Biochemist: The target is the small subunit of 3-isopropylmalate dehydratase: MLRGRVIKLGDNIDTDQIYPGRYLPITEPVEMAGHAFEGIISDFLQRAKGSIIVAGKNFGCGSSREQAATALKWAGIVAVVAESFARIFFRNAINQGLPAIIGHHLDRINEGDELRIDLHLGKIEDLTTGESYPGDPLPDFLLAIIEAGGLIEKLKRSLGGG

The starting design is a 91-residue minibinder: MVEKIARVLQYIKEGYAGMYDDAYDVTRYVVNTLAKVFGARVESKTEAKPNDGVIYLRLYHDGKTYIIRIEVVKLPSGTWKIKRFTVRRLN

Backbone model:
Amino acid sequence: MLRGRVIKLGDNIDTDQIYPGRYLPITEPVEMAGHAFEGIISDFLQRAKGSIIVAGKNFGCGSSREQAATALKWAGIVAVVAESFARIFFRNAINQGLPAIIGHHLDRINEGDELRIDLHLGKIEDLTTGESYPGDPLPDFLLAIIEAGGLIEKLKRSLGGG
Amino acid sequence: MVEKIARVLQYIKEGYAGMYDDAYDVTRYVVNTLAKVFGARVESKTEAKPNDGVIYLRLYHDGKTYIIRIEVVKLPSGTWKIKRFTVRRLN
Repeated sequence: MLRGRVIKLGDNIDTDQIYPGRYLPITEPVEMAGHAFEGIISDFLQRAKGSIIVAGKNFGCGSSREQAATALKWAGIVAVVAESFARIFFRNAINQGLPAIIGHHLDRINEGDELRIDLHLGKIEDLTTGESYPGDPLPDFLLAIIEAGGLIEKLKRSLGGG
Repeated sequence: MVEKIARVLQYIKEGYAGMYDDAYDVTRYVVNTLAKVFGARVESKTEAKPNDGVIYLRLYHDGKTYIIRIEVVKLPSGTWKIKRFTVRRLN
């Protein structure tokens, strides 16, 4: 069960908005996190820790910027809930151990609401309003990657286990 | 080492089918994953056609070179997957 306060966003949040291209040379995840949503959301890094992003359609669209997912994860975002994701962003998020889940009727969730999410069941509860929303359950393959903290961690654990 | 590389590729092949935009996306993903998992340098060449492709990798680790060939295909959905692969040690 994941829990956090909502940072509410709209449709078509692209990877340049999430992580500006001028910072692509940065290689340290902690430093990347400092540039997440720079110029878009003031004080994002301060607000991000323990928060859940709730967004509309096509979250993570645009270029295949892996750093966008890394920056959100290391800023302390607990999960991203969106009506839909760009395929590459979704894969990058899971691979970094950042939960990403499709949810429905998300327009009724407000900035600052407290959410609780069951990724396995695909259940999104708004604890502030008492309403629940259906999401798309994550298959066990993706849950295992998230539980391990990312794809590289999952693979290293598998290889070390013999 | 050949077996470990193959296990990583098999894991990716089974779990991420249909999660790629094109053959170059597969190449980038596999190269980055192998490099990070093994602490290895990986060189690649991708020969892509509209509906299929072949990725050739050279993986360098501990003075040894491994040759990897990956066949990729486009699914009816328009996304791509790994169809098959081979791994061998060169030296």

Where do they meet?

Structural biologist: On target helices bearing a hydrophobic patch, including Phe141, Leu151, Ile152, Leu155 and Leu159, alongside polar Arg87, Arg91 and Asn95. The binder mainly presents two helices and their connecting loop. All structures and outcomes here are computed, so real binding may differ.

Biochemist: Each step is compared with the reference, the best design so far. Take arginine in place of binder Tyr20, which rests on target Arg91, and valine in place of Arg28, which has no steady contact. An improvement?

Structural biologist: No, a large predicted setback. No reliable pose emerges, though repulsion from Arg91 is plausible.

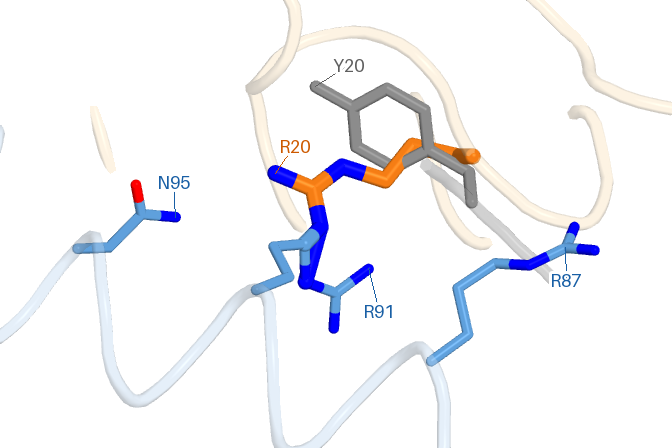
Arginine in place of Tyr20 near Arg87, Arg91 and Asn95, with the old side chain gray, the new orange and target residues blue. Each close-up shows one of several predicted models, with close polar atoms joined by dashes; the text goes by what most predictions agree on, which may be fewer bonds.

Biochemist: Binder Asp21 pairs with target Arg87 and touches Ile88; Val37 contacts target Ile152 and Leu155. What is the impact of leucine in place of Asp21 and aspartate in place of Val37?

Structural biologist: Strongly negative, most likely. Placement is again uncertain. Losing a salt bridge or pushing charge against hydrophobic residues could each explain it.

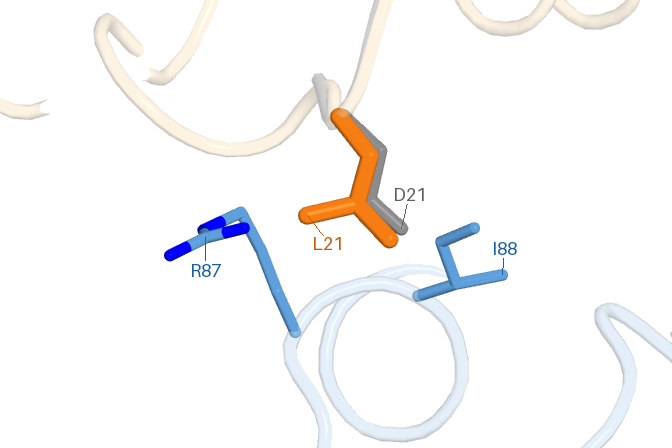
Leucine in place of Asp21, overlaid on the earlier pose, near target Arg87 and Ile88.

Biochemist: Now arginine in place of Tyr20 again, glutamate in place of Arg28, and alanine in place of Gly15, which grazes target Phe141. Is binding preserved, improved or reduced?

Structural biologist: Greatly reduced, in the prediction. Arg20 hardly reaches target Arg91, binder Tyr11 and Tyr16 lose Phe141, and Tyr16 also loses Arg91. Arg20 is suspect, but never appears alone.

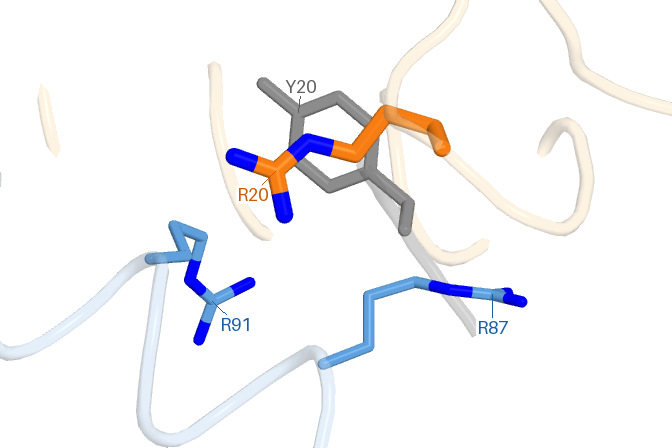
Arginine in place of Tyr20 near target Arg87 and Arg91.

Biochemist: With phenylalanine in place of Tyr20 and leucine in place of Ile12, which lacks steady contact, is binding tighter?

Structural biologist: Yes, it is predicted to be tighter, and this becomes the reference. Phe20 keeps a ring against target Arg91 and Leu12 reaches target Leu151, although binder Val8 loses Leu159. The added hydrophobic contact may help, but either swap could be responsible.

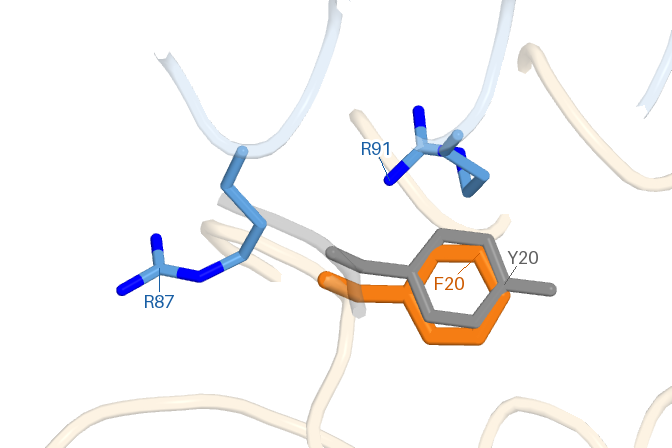
Phenylalanine in place of Tyr20 near target Arg87 and Arg91.

Biochemist: Next come alanine in place of Lys13, which has no steady contact, asparagine in place of Asp21, Arg87's partner, and phenylalanine in place of Tyr29, which touches target Arg91 and Leu151 and hydrogen-bonds to Asn95. An improvement?

Structural biologist: Yes, a large predicted one, so all three carry forward. Asn21 hydrogen-bonds to Arg87 and keeps Ile88. Phe29 gives up Asn95, which binder Tyr16 now packs against. Dropping the hydroxyl may let the rings settle better, though no swap is isolated.

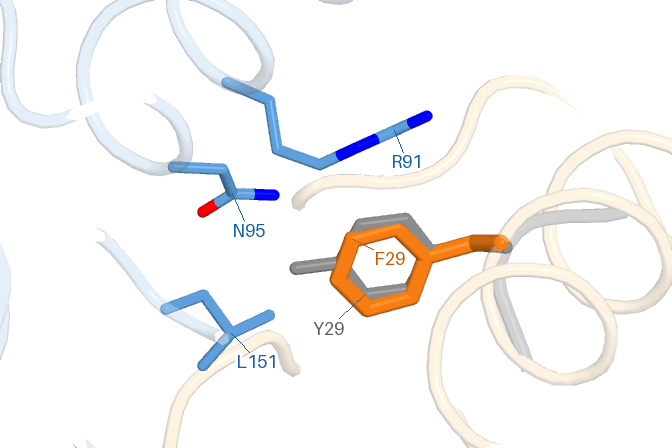
Phenylalanine in place of Tyr29 near target Arg91, Asn95 and Leu151.

Biochemist: Binder Val8 touches target Leu155, Tyr11 covers Phe141, Leu151 and Leu155, and Leu12 meets Leu151. What about threonine in place of Val8, glutamate in place of Tyr11 and alanine in place of Leu12?

Structural biologist: Very negative, most likely. Glu11 gains a salt bridge to target Lys154 and a hydrogen bond to Ser158 but leaves Phe141, and neither it nor Ala12 holds Leu151. Polar contacts apparently cannot compensate on this greasy patch.

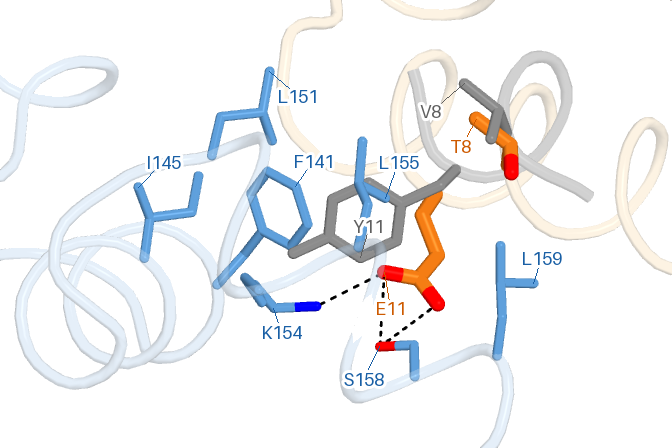
Glutamate in place of Tyr11 and threonine in place of Val8 near target Phe141, Leu151, Lys154, Leu155 and Ser158.

Biochemist: How does binding fare with tryptophan in place of Tyr11, methionine in place of Leu12, and tyrosine in place of Asn32, which brushes target Glu66?

Structural biologist: Predicted binding falls sharply. Tyr32 reaches target Ile152, but Trp11 trades Leu151 for Lys154, Met12 has no steady contact, and binder Val8 shifts from Leu155 to Leu159. The larger ring may unsettle the helix's fit.

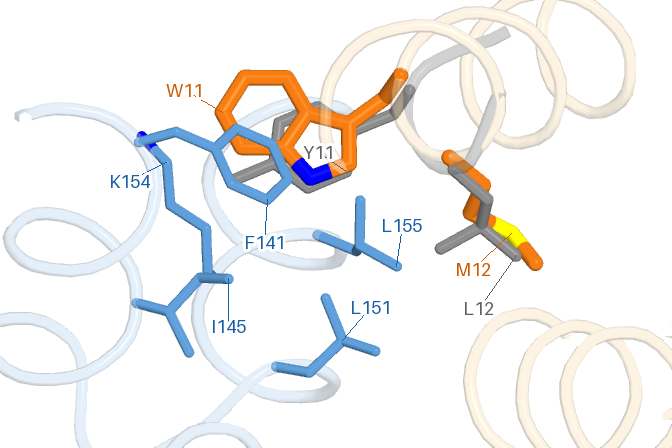
Tryptophan in place of Tyr11 and methionine in place of Leu12 near target Phe141, Leu151, Lys154 and Leu155.

Biochemist: Binder Arg7 touches target Leu159 and hydrogen-bonds to Ser158's backbone; Phe29 lies against Arg91 and Leu151. Does asparagine in place of Arg7, with tryptophan in place of Phe29, tighten binding?

Structural biologist: No, modelled binding is weaker. Asn7 loses the hydrogen bond and only skims Leu159. Trp29 keeps the same partners, so its extra bulk brings no evident benefit.

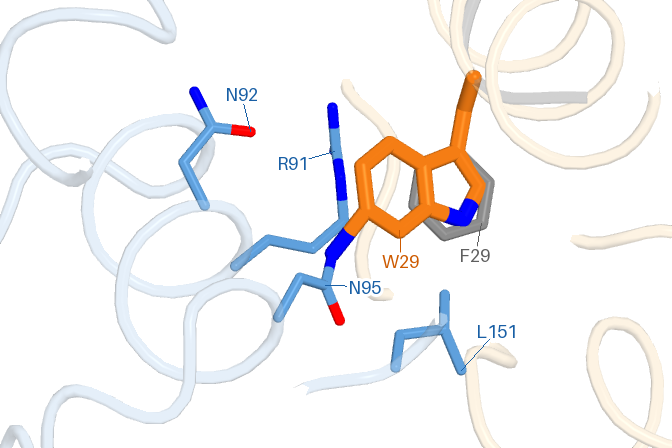
Tryptophan in place of Phe29 near target Arg91, Asn92, Asn95 and Leu151.

Biochemist: Is arginine in place of Lys4, which touches target Leu159, an improvement alongside histidine in place of Val8?

Structural biologist: No, a predicted setback. Arg4 bonds to target Gly161's backbone and His8 contacts Leu155 and Leu159, but binder Tyr11 loses Leu151 and Phe38 loses Leu159. Histidine may be too polar between those leucines.

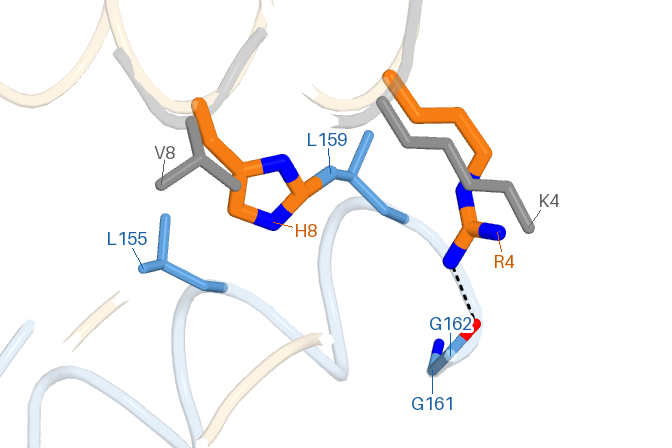
Histidine in place of Val8 and arginine in place of Lys4 near target Leu155, Leu159 and Gly161.

Biochemist: Binder Tyr16 spans target Arg91, Phe141, Ile145 and Leu151 and hydrogen-bonds to Asn95. What is the impact of alanine in place of Tyr16, methionine in place of Arg7 and tryptophan in place of Tyr11?

Structural biologist: Most likely very negative. Ala16 merely grazes Phe141, Met7 keeps only Leu159, and positions 11 and 12 both lose Leu151. Removing Tyr16's network looks costly, although Trp11 could share the blame.

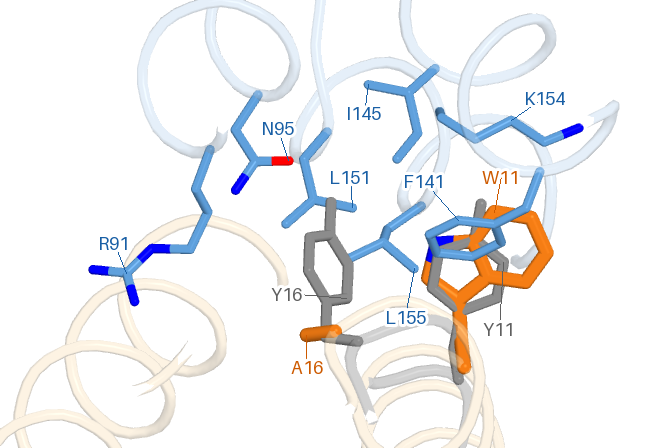
Tryptophan in place of Tyr11 and alanine in place of Tyr16 near target Arg91, Asn95, Phe141, Ile145 and Leu151.

Biochemist: Binder Met19 contacts target Phe90 and Arg91. Is binding preserved with isoleucine in place of Met19 and histidine in place of Val37, the neighbor of Ile152 and Leu155?

Structural biologist: No, it is predicted to drop steeply. Ile19 trades Phe90 for Arg87. His37 leaves Ile152 and bonds to the target's glycine tail, while binder Lys4 and Phe38 lose Leu159. That probably flexible tail seems a poor substitute for hydrophobic packing.

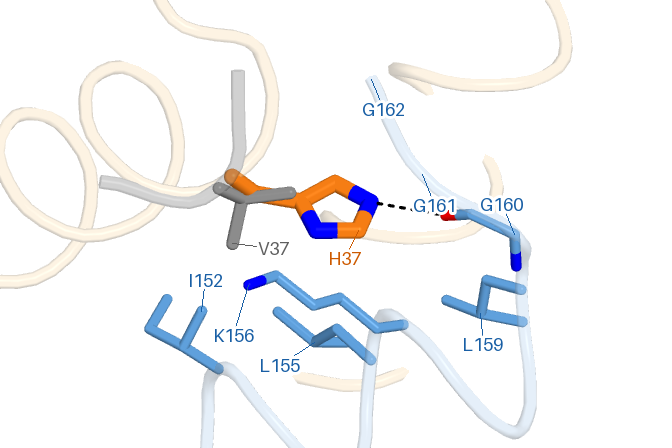
Histidine in place of Val37 near target Ile152, Leu155 and Gly160 to Gly162.

Biochemist: Consider glycine in place of Lys4 and leucine in place of Arg7, both at target Leu159, plus alanine in place of Thr33, which skims Leu151, Ile152 and Leu155. Tighter?

Structural biologist: No, expected binding is much weaker. Leu7 keeps Leu159 without the Ser158 bond, while Gly4 and Ala33 hardly reach the target. Glycine may also destabilize the helix.

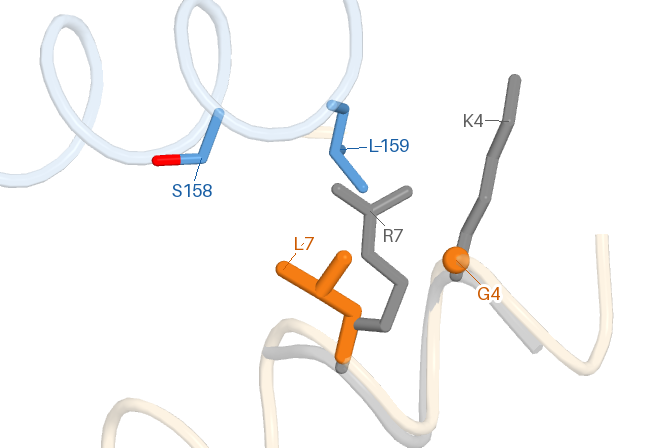
Leucine in place of Arg7 and glycine in place of Lys4 near target Ser158 and Leu159.

Biochemist: Is alanine in place of Tyr11 an improvement, with asparagine in place of Gly15, which also borders target Phe141?

Structural biologist: No, it is predicted to be on par, and the reference stays. Asn15 packs against Phe141, but Ala11 only brushes Leu155, and binder Val8, Leu12 and Tyr16 each lose a contact. The contacts don't explain this tolerance, but Tyr11 appears dispensable here.

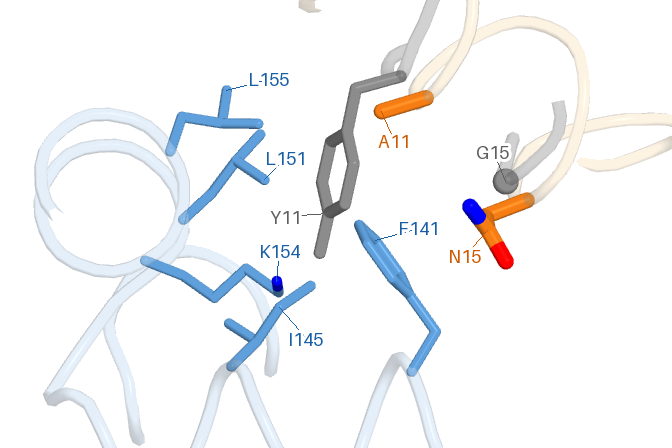
Alanine in place of Tyr11 and asparagine in place of Gly15 near target Phe141, Leu151 and Leu155.

Biochemist: And the impact of aspartate in place of Arg7, Ser158's partner, with methionine in place of Val8, beside target Leu155?

Structural biologist: Negligible, most likely, so neither is kept. Asp7 loses the hydrogen bond and binder Tyr11 loses Leu151, but Met8 covers Leu155 and Leu159, perhaps compensating. That bond seems nonessential.

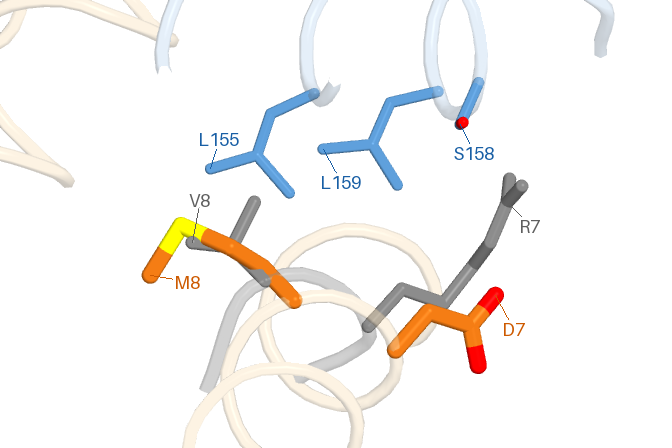
Methionine in place of Val8 and aspartate in place of Arg7 near target Leu155, Ser158 and Leu159.

Biochemist: What happens to binding with tyrosine in place of Met19 and aspartate in place of Phe20, both against target Arg91, plus isoleucine in place of Thr33?

Structural biologist: It is reduced, by prediction. Asp20 forms a salt bridge with Arg91 and Ile33 meets target Leu151 and Ile152, but Tyr19 loses Met19's backbone hydrogen bond to Arg91, and binder Leu12, Tyr16 and Asn21 shed contacts. The loop may fit less well.

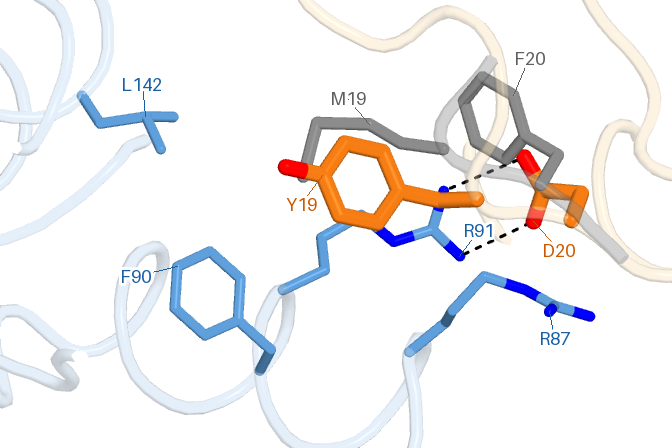
Tyrosine in place of Met19 and aspartate in place of Phe20 near target Arg87, Phe90 and Arg91.

Biochemist: Which design comes out best?

Structural biologist: The one with Leu12, Ala13, Phe20, Asn21 and Phe29, predicted to bind far better than the start, with a confidently modelled interface: MVEKIARVLQYLAEGYAGMFNDAYDVTRFVVNTLAKVFGARVESKTEAKPNDGVIYLRLYHDGKTYIIRIEVVKLPSGTWKIKRFTVRRLN

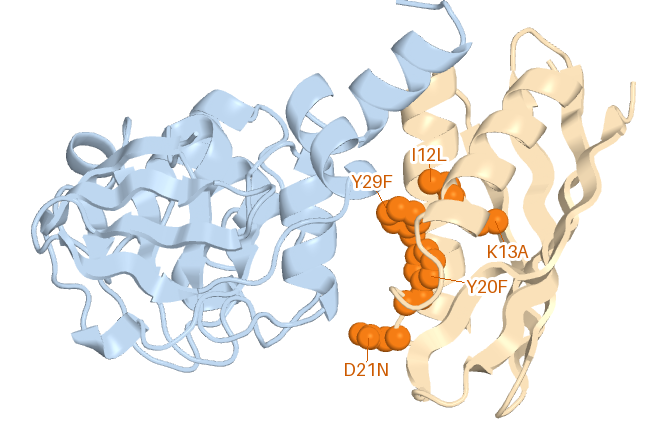
The final complex, target pale blue and binder pale orange, with changed side chains as orange spheres.

Biochemist: So what does this target want?

Structural biologist: The predictions favor rings around target Arg91: tyrosine at binder position 16, also reaching Asn95 and the hydrophobic patch, and phenylalanine at 20 and 29. Met19 covers target Phe90, Asn21 offers Arg87 a polar partner, and binder Asp25 and Lys36 pair with target Arg91 and Glu66, though those two go untested. Nonpolar side chains at binder positions 8, 12, 37 and 38 suit target Leu151, Ile152, Leu155 and Leu159.

Since swaps always come in groups, the warnings are inferences: avoid charge at 20, polar residues at 8 or 37, tryptophan or glutamate at 11, and alanine at 16. The predictions generally favor keeping hydrophobic packing over trading it for new polar bonds.